# Minibinder design against Bdellovibrio phosphotrypsin

The target is phosphotrypsin from Bdellovibrio.

Target sequence: MKTKLYVSSLIVLILSACGGYEASYSPVPDDTAIVGGTVTAKDNIISQYVVLIYDNPTKTYCTGALISKRLILTAAHCVGKGAEGLTLAFGLNPLAGQYVMKKAHKVATHDKYKKLNSTERNDIALISMKEDAPAFYRPLTLPDSKFPISKDLIFTAAGYGRISGKKTSADDTQGSGKLRHVDLTISHFSSDETQFYINQEDGKGICNGDSGGPALMRYSGKDYVVGVASAISWTVPGEVKASQKSQYIDNKDLCKDKSIYMNVIKYRQWIDDNSKKLL

Starting binder sequence: MKELEYEYKGRKYRVYASEELDDEDVKELFKDVVDIYPDDDEIYYVFEYNDGGRRYILVIKLID

All structures and binding outcomes here are computational predictions, and none has been measured.

## The binder's helix, loops and third strand

The first step puts glutamate in place of the binder's Asp32, leucine in place of Tyr45 and phenylalanine in place of Tyr49, and is inferior by the score to the starting design. Neither version docks reliably, so contacts cannot explain the drop. The start remains the parent, the best design so far, on which each step builds.

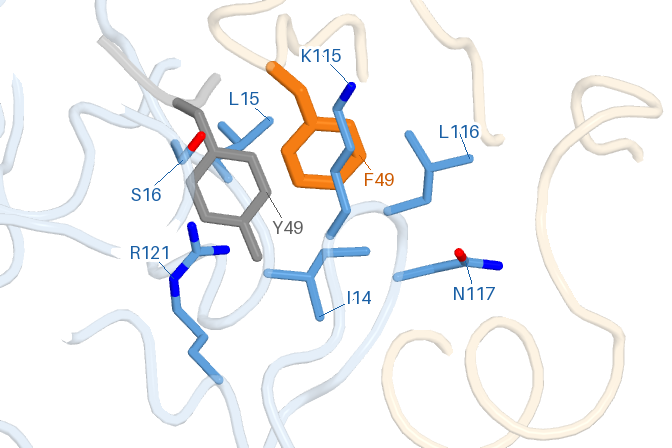
Phenylalanine in place of Tyr49 near target Lys115, Leu116 and Arg121, with the old side chain gray, the new one orange and target residues blue. Each close-up shows one of several predicted models, with close polar atoms joined by dashes; some don't hold up in repeat predictions, and the text doesn't count them.

With histidine in place of Glu20, in a binder loop, the score is about level. Removing this negative charge leaves the binder's placement uncertain, and the mutation is dropped.

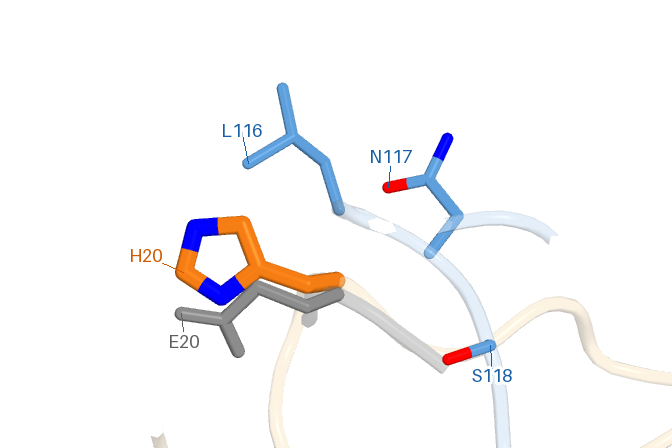
Histidine in place of Glu20, with target Leu116, Asn117 and Ser118.

Glutamate in place of loop residue Asp22, together with isoleucine in place of Val46 on the third strand, is inferior by the score. Each adds just one carbon, and there is still no dependable model of the complex to explain the loss.

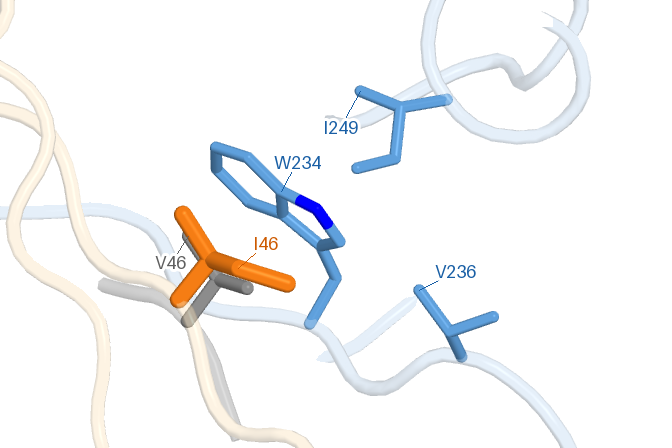
Isoleucine in place of Val46, with target Trp234, Val236 and Ile249.

Alanine in place of Val46 and asparagine in place of Asp51 leave the score essentially unchanged. Contacts do appear: Ala46 rests against target Trp234 and forms a backbone hydrogen bond with it, while Asn51 lies on target Thr60. The starting design nevertheless stays the parent.

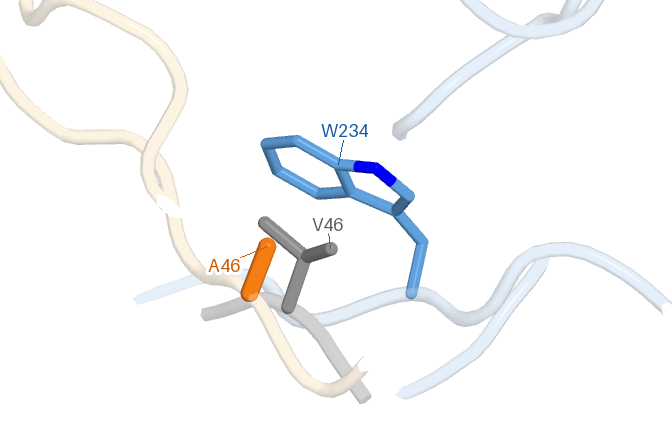
Alanine in place of Val46, with target Trp234.

Next come glutamate in place of Tyr44 and methionine in place of Val46, a pair that is superior by the score and becomes the parent. The backbones of Glu44 and Met46 hydrogen-bond to those of target Val236 and Trp234, pairing the third strand with a target strand. Glu44 also forms a salt bridge with target Lys245, and Met46 lies against Trp234 and target Ile249. Charge pairing and hydrophobic cover plausibly hold the strands in register, though neither mutation is tested alone.

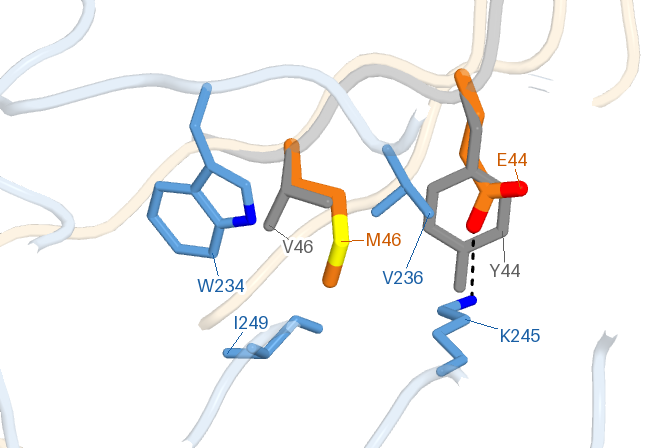
Glutamate in place of Tyr44 and methionine in place of Val46, with target Trp234, Val236, Lys245 and Ile249.

## The turn and the region around target Ser211

Methionine in place of Asn50, glutamate in place of Asp51 and arginine in place of Gly52 make a design superior by the score, and all are kept. Previously only Asn50 held steady contacts here, with target Tyr61 and Asn208. Met50 now nestles among target Ile206, Cys207, Asn208, Ser211, Ala231 and Ile232. Glu51 hydrogen-bonds to target His77 and Ser211 and to the backbone of Gly209 and Ser211, while Arg52 forms a salt bridge with target Asp55. The longer side chains seem to reach partners the old turn misses, but their shares of the gain are unknown.

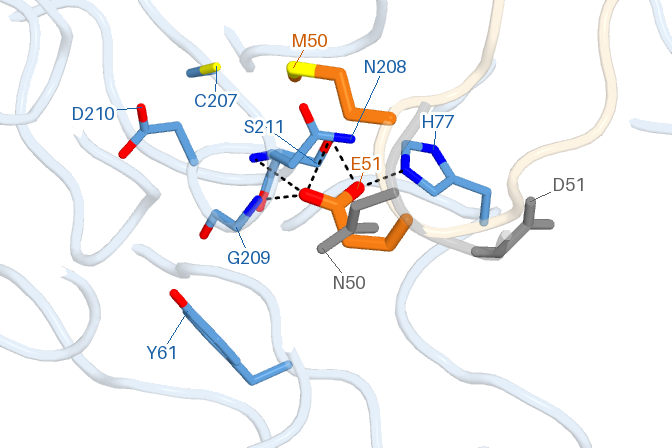
Methionine in place of Asn50 and glutamate in place of Asp51, with target His77, Cys207, Asn208, Gly209 and Ser211.

## The paired strand and the neighboring helix

Tyrosine in place of Ile43 is superior by the score and is carried forward. Isoleucine only grazes target Thr235, whereas the broad ring lies against it. The binder's Tyr37 also gains hydrogen bonds to target Ser233 and the Trp234 backbone, although Tyr45 loses its bond to Ser233 and Glu44 and Met46 lose packing on target Val236. The benefit may come from both the ring and this local rearrangement.

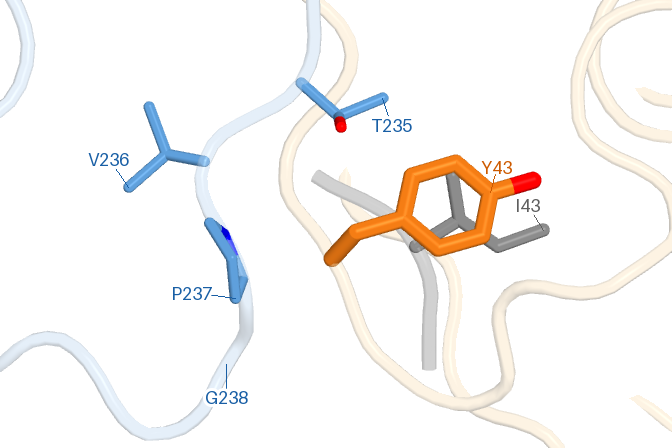
Tyrosine in place of Ile43, with target Thr235, Val236, Pro237 and Gly238.

A step with threonine in place of Leu21, aspartate in place of Ile36 and threonine in place of Tyr45 is far inferior by the score. In the parent, Leu21 brushes target Ser118 and Thr119, Ile36 sits on target Tyr197 and Lys258, and Tyr45 covers target Glu120 and Ser233, hydrogen-bonding to the former. The variant no longer docks convincingly, perhaps because three sizable hydrophobic surfaces give way to small polar groups.

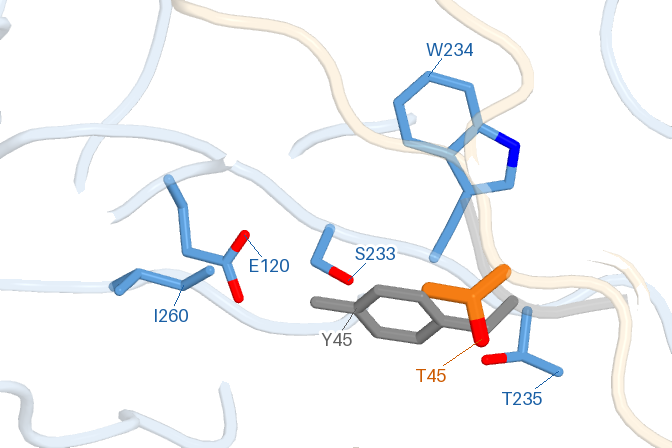
Threonine in place of Tyr45, with target Glu120, Ser233 and Trp234.

Asparagine in place of Tyr45, combined with leucine in place of Arg54, is also inferior by the score. Asn45 hydrogen-bonds to target Ser233 and the Trp234 backbone, but gives up the ring's packing and the bond to target Glu120. Position 54, on the fourth strand, has little contact either way. The binder's Asp32 also loses its hold on target Ser190 and Ser191. New contacts from binder Tyr8, Lys9 and Asp25 apparently do not compensate.

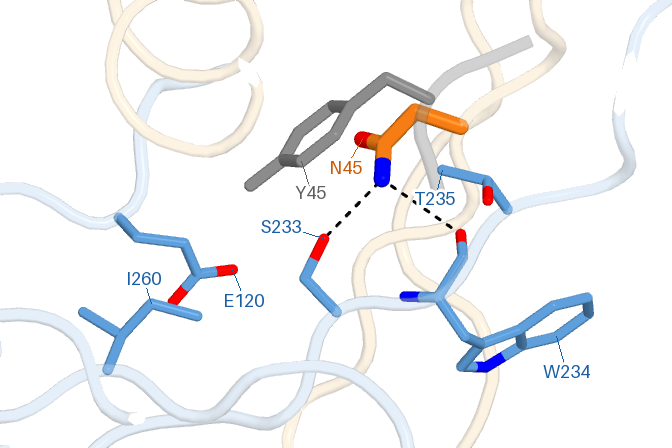
Asparagine in place of Tyr45, with target Glu120, Ser233 and Trp234.

Alanine in place of Asp35 and histidine in place of Tyr43 prove far inferior by the score, and the binder's placement becomes uncertain. The parent's Asp35 only skims target His188, while Tyr43 rests on target Thr235. The smaller, more polar histidine may be a poor substitute there, but the helix mutation could also be responsible.

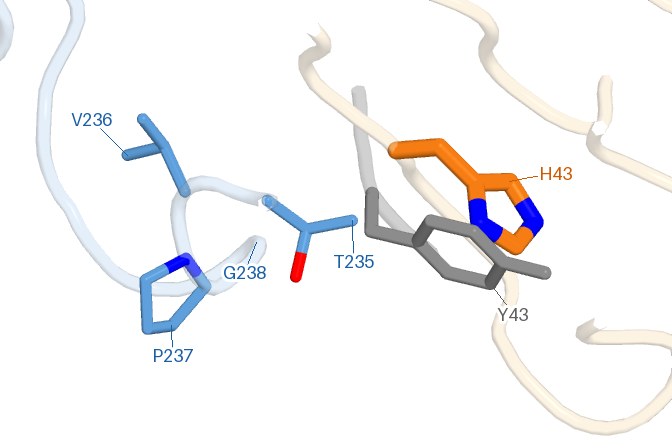
Histidine in place of Tyr43, with target Thr235, Val236 and Pro237.

Glutamine in place of Asp32, alone, is far inferior by the score. On the helix, the aspartate forms a salt bridge with target Arg121, lies against Ser190 and hydrogen-bonds to both the side chain and backbone of Ser191. The longer, neutral glutamine turns to target Glu120 and Gln195 instead. Binder Tyr45 and Tyr49 also lose packing on target Glu120 and Tyr113, respectively. A short carboxylate appears to help seat the helix, with effects that extend to the strand.

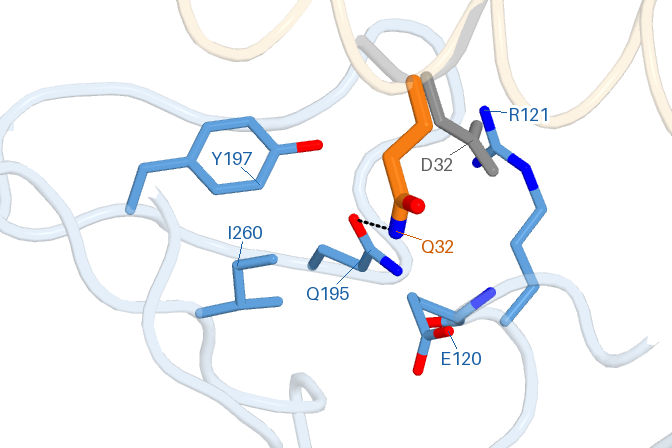
Glutamine in place of Asp32, with the old binder laid onto the new pose and target Glu120, Arg121 and Gln195 drawn.

With tryptophan in place of Glu44, the design is again far inferior by the score. The backbone bond to target Val236 survives, but the ring merely leans on target Lys245, where glutamate forms a salt bridge. This single mutation suggests that the site favors a complementary charge over aromatic bulk.

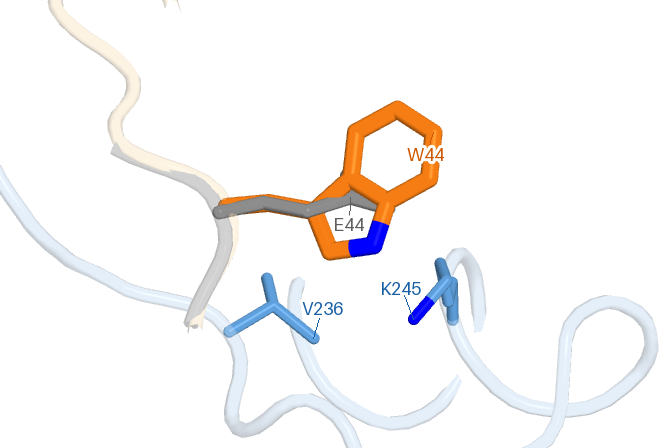
Tryptophan in place of Glu44, with target Val236 and Lys245.

Isoleucine in place of Met46 and glutamate in place of Arg54 are together superior by the score and give the new parent. Ile46 keeps the backbone bond and packing with target Trp234 but no longer reaches target Ile249. Position 54 trades faint contact with those two residues for faint contact with target Tyr113. Binder Tyr49 gains packing on target Arg121 and Ala231, while Asp32 loses its salt bridge and Tyr37 loses two bonds to the target backbone.

These mixed changes do not clearly explain the gain. Isoleucine's branched side chain suits strands, but it also appears in an earlier inferior pair, so context or the accompanying mutation probably matters.

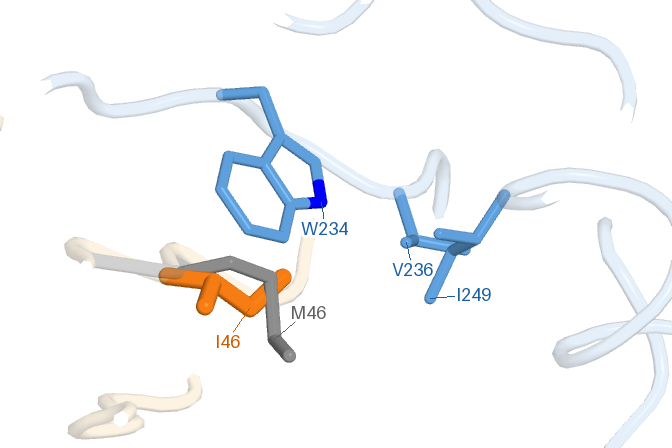
Isoleucine in place of Met46, with target Trp234, Val236 and Ile249.

Leucine in place of Ile36, phenylalanine in place of Tyr37 and phenylalanine in place of Glu48 yield a design far inferior by the score, with no reliable docking. In the parent, Ile36 fits against target His188 and Tyr197. Tyr37 lies on target Thr235, Asp257 and Lys258 and hydrogen-bonds to Asp257, which phenylalanine's side chain cannot do. Glu48 pairs its backbone with target Ile232 and rests on Trp234. The missing hydroxyl, the altered branching or crowding at position 48 could each contribute.

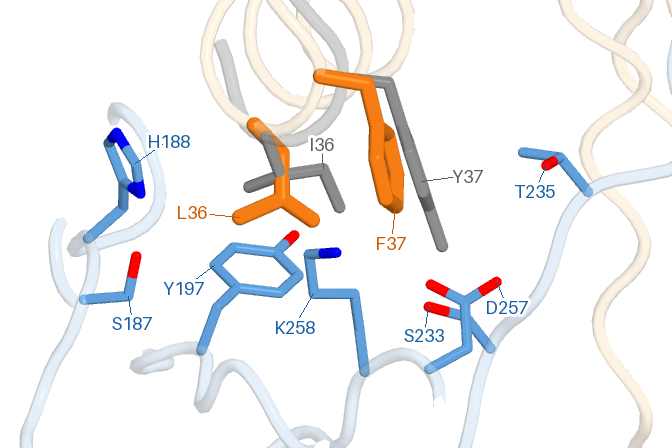
Phenylalanine in place of Tyr37 and leucine in place of Ile36, laid onto the earlier design's pose, with target His188, Tyr197, Asp257 and Lys258.

## The turn and the ends of the adjoining segments

Threonine in place of Met50 with lysine in place of Glu51 is inferior by the score. Thr50 keeps much of methionine's packing and adds hydrogen bonds around target Gly209, Ser211 and Ser230. Lys51, however, lies against target Thr60, Cys62 and His77, keeping only backbone-mediated bonds where glutamate's side chain forms a network. Binder Tyr49 also loses packing on target Arg121 and Ala231. The charge reversal is a plausible cause, though it is not isolated.

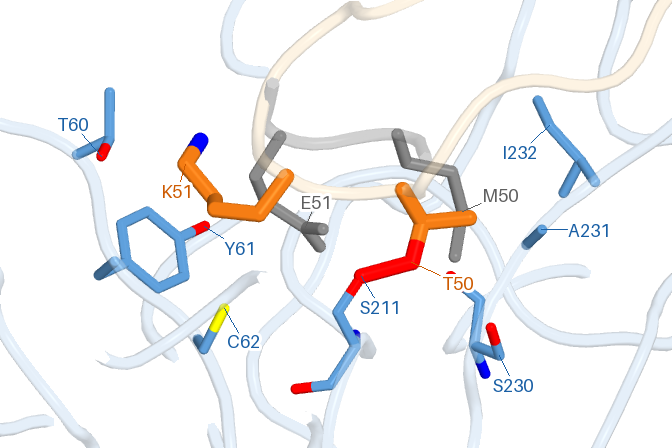
Threonine in place of Met50 and lysine in place of Glu51, with target Thr60, Cys62, Ser211 and Ile232.

Proline in place of Asp25 and glutamate in place of Ile57 are superior by the score, and both are kept. Pro25 rests on target Ser118 as the aspartate does, and adds a backbone hydrogen bond to target Thr119. Binder Leu21 now lies against Thr119, and the Asp22 backbone pairs with that of target Asn117. Proline may stiffen the start of the helix against this target loop. Position 57 has no steady target contact before or after, though an indirect effect remains possible.

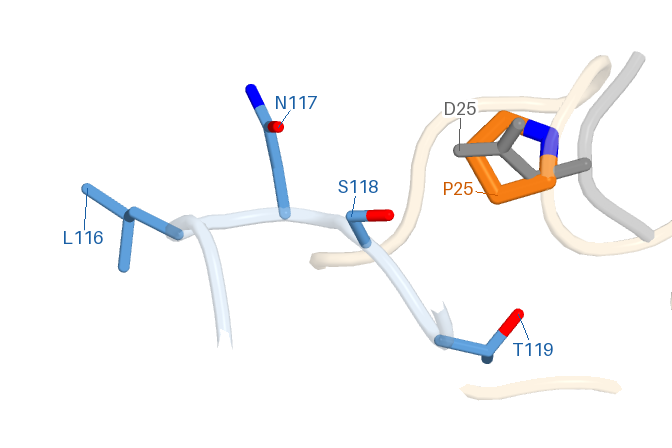
Proline in place of Asp25, with target Asn117, Ser118 and Thr119.

Leucine in place of Ile46 and glycine in place of Glu48 come out far inferior by the score. Both backbone pairings persist, and Leu46 even adds contact with target Val236. Gly48, however, has no side chain to cover target Trp234, and its flexibility may loosen the strand. Binder Tyr45, Tyr49 and Glu51 also lose contacts with target Ser233, Arg121 and Asp210, respectively.

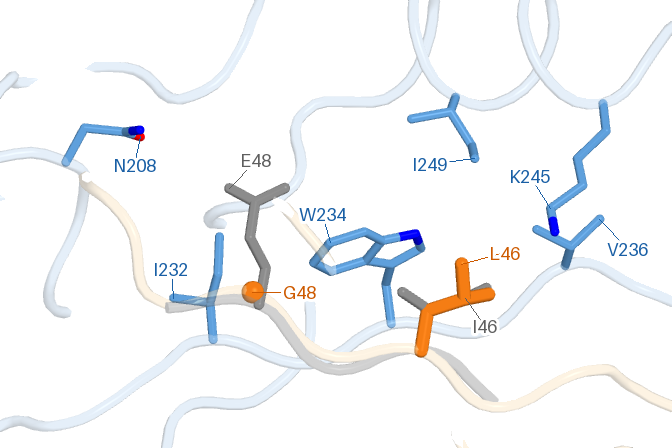
Leucine in place of Ile46 and glycine in place of Glu48, with target Ile232, Trp234 and Val236.

## The complete interface

The best design is the parent that gains Pro25 and Glu57. It also carries Tyr43, Glu44, Ile46, Met50, Glu51, Arg52 and Glu54. It is far superior to the start by the score, and its interface is predicted with confidence.

Final binder sequence: MKELEYEYKGRKYRVYASEELDDEPVKELFKDVVDIYPDDDEYEYIFEYMERGERYELVIKLID

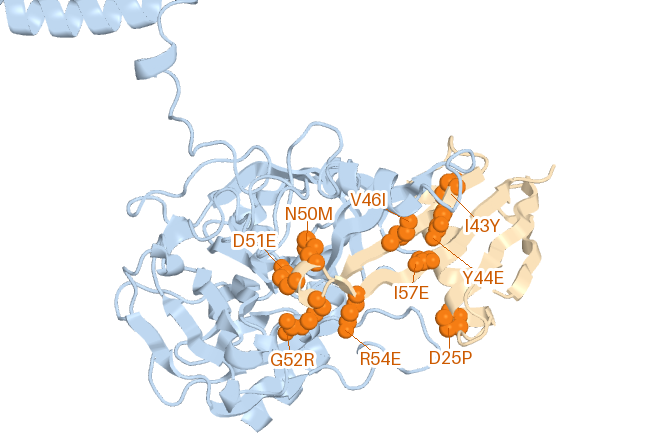
The whole final complex, with the target pale blue, the binder pale orange and side chains that differ from the start as orange spheres.

The predictions favor a binder strand whose backbone, at positions 42, 44, 46 and 48, pairs with target Gly238, Val236, Trp234 and Ile232. Along it, they favor tyrosine at 43 against target Thr235 and an acid at 44 facing target Lys245, both supported by single mutations. Ile46 and Glu48 cover Trp234, Tyr45 meets target Ser233, and Tyr49 lies among target His77, Tyr113 and Arg121.

In the turn, the favored combination is a hydrophobic methionine at 50, a glutamate at 51 bonding to target His77 and Ser211, and an arginine at 52 facing target Asp55. Around the helix, the models favor proline at 25 beside target Ser118, a short acid at 32 beside target Ser191, isoleucine at 36 on target Tyr197, and a tyrosine at 37 bonding to target Asp257.

The clearest mutations to avoid, by prediction, are glutamine at 32 and tryptophan at 44. Smaller polar residues at 36, 43 or 45, glycine or phenylalanine at 48, and lysine at 51 are also suspect, although each is tested only alongside other mutations.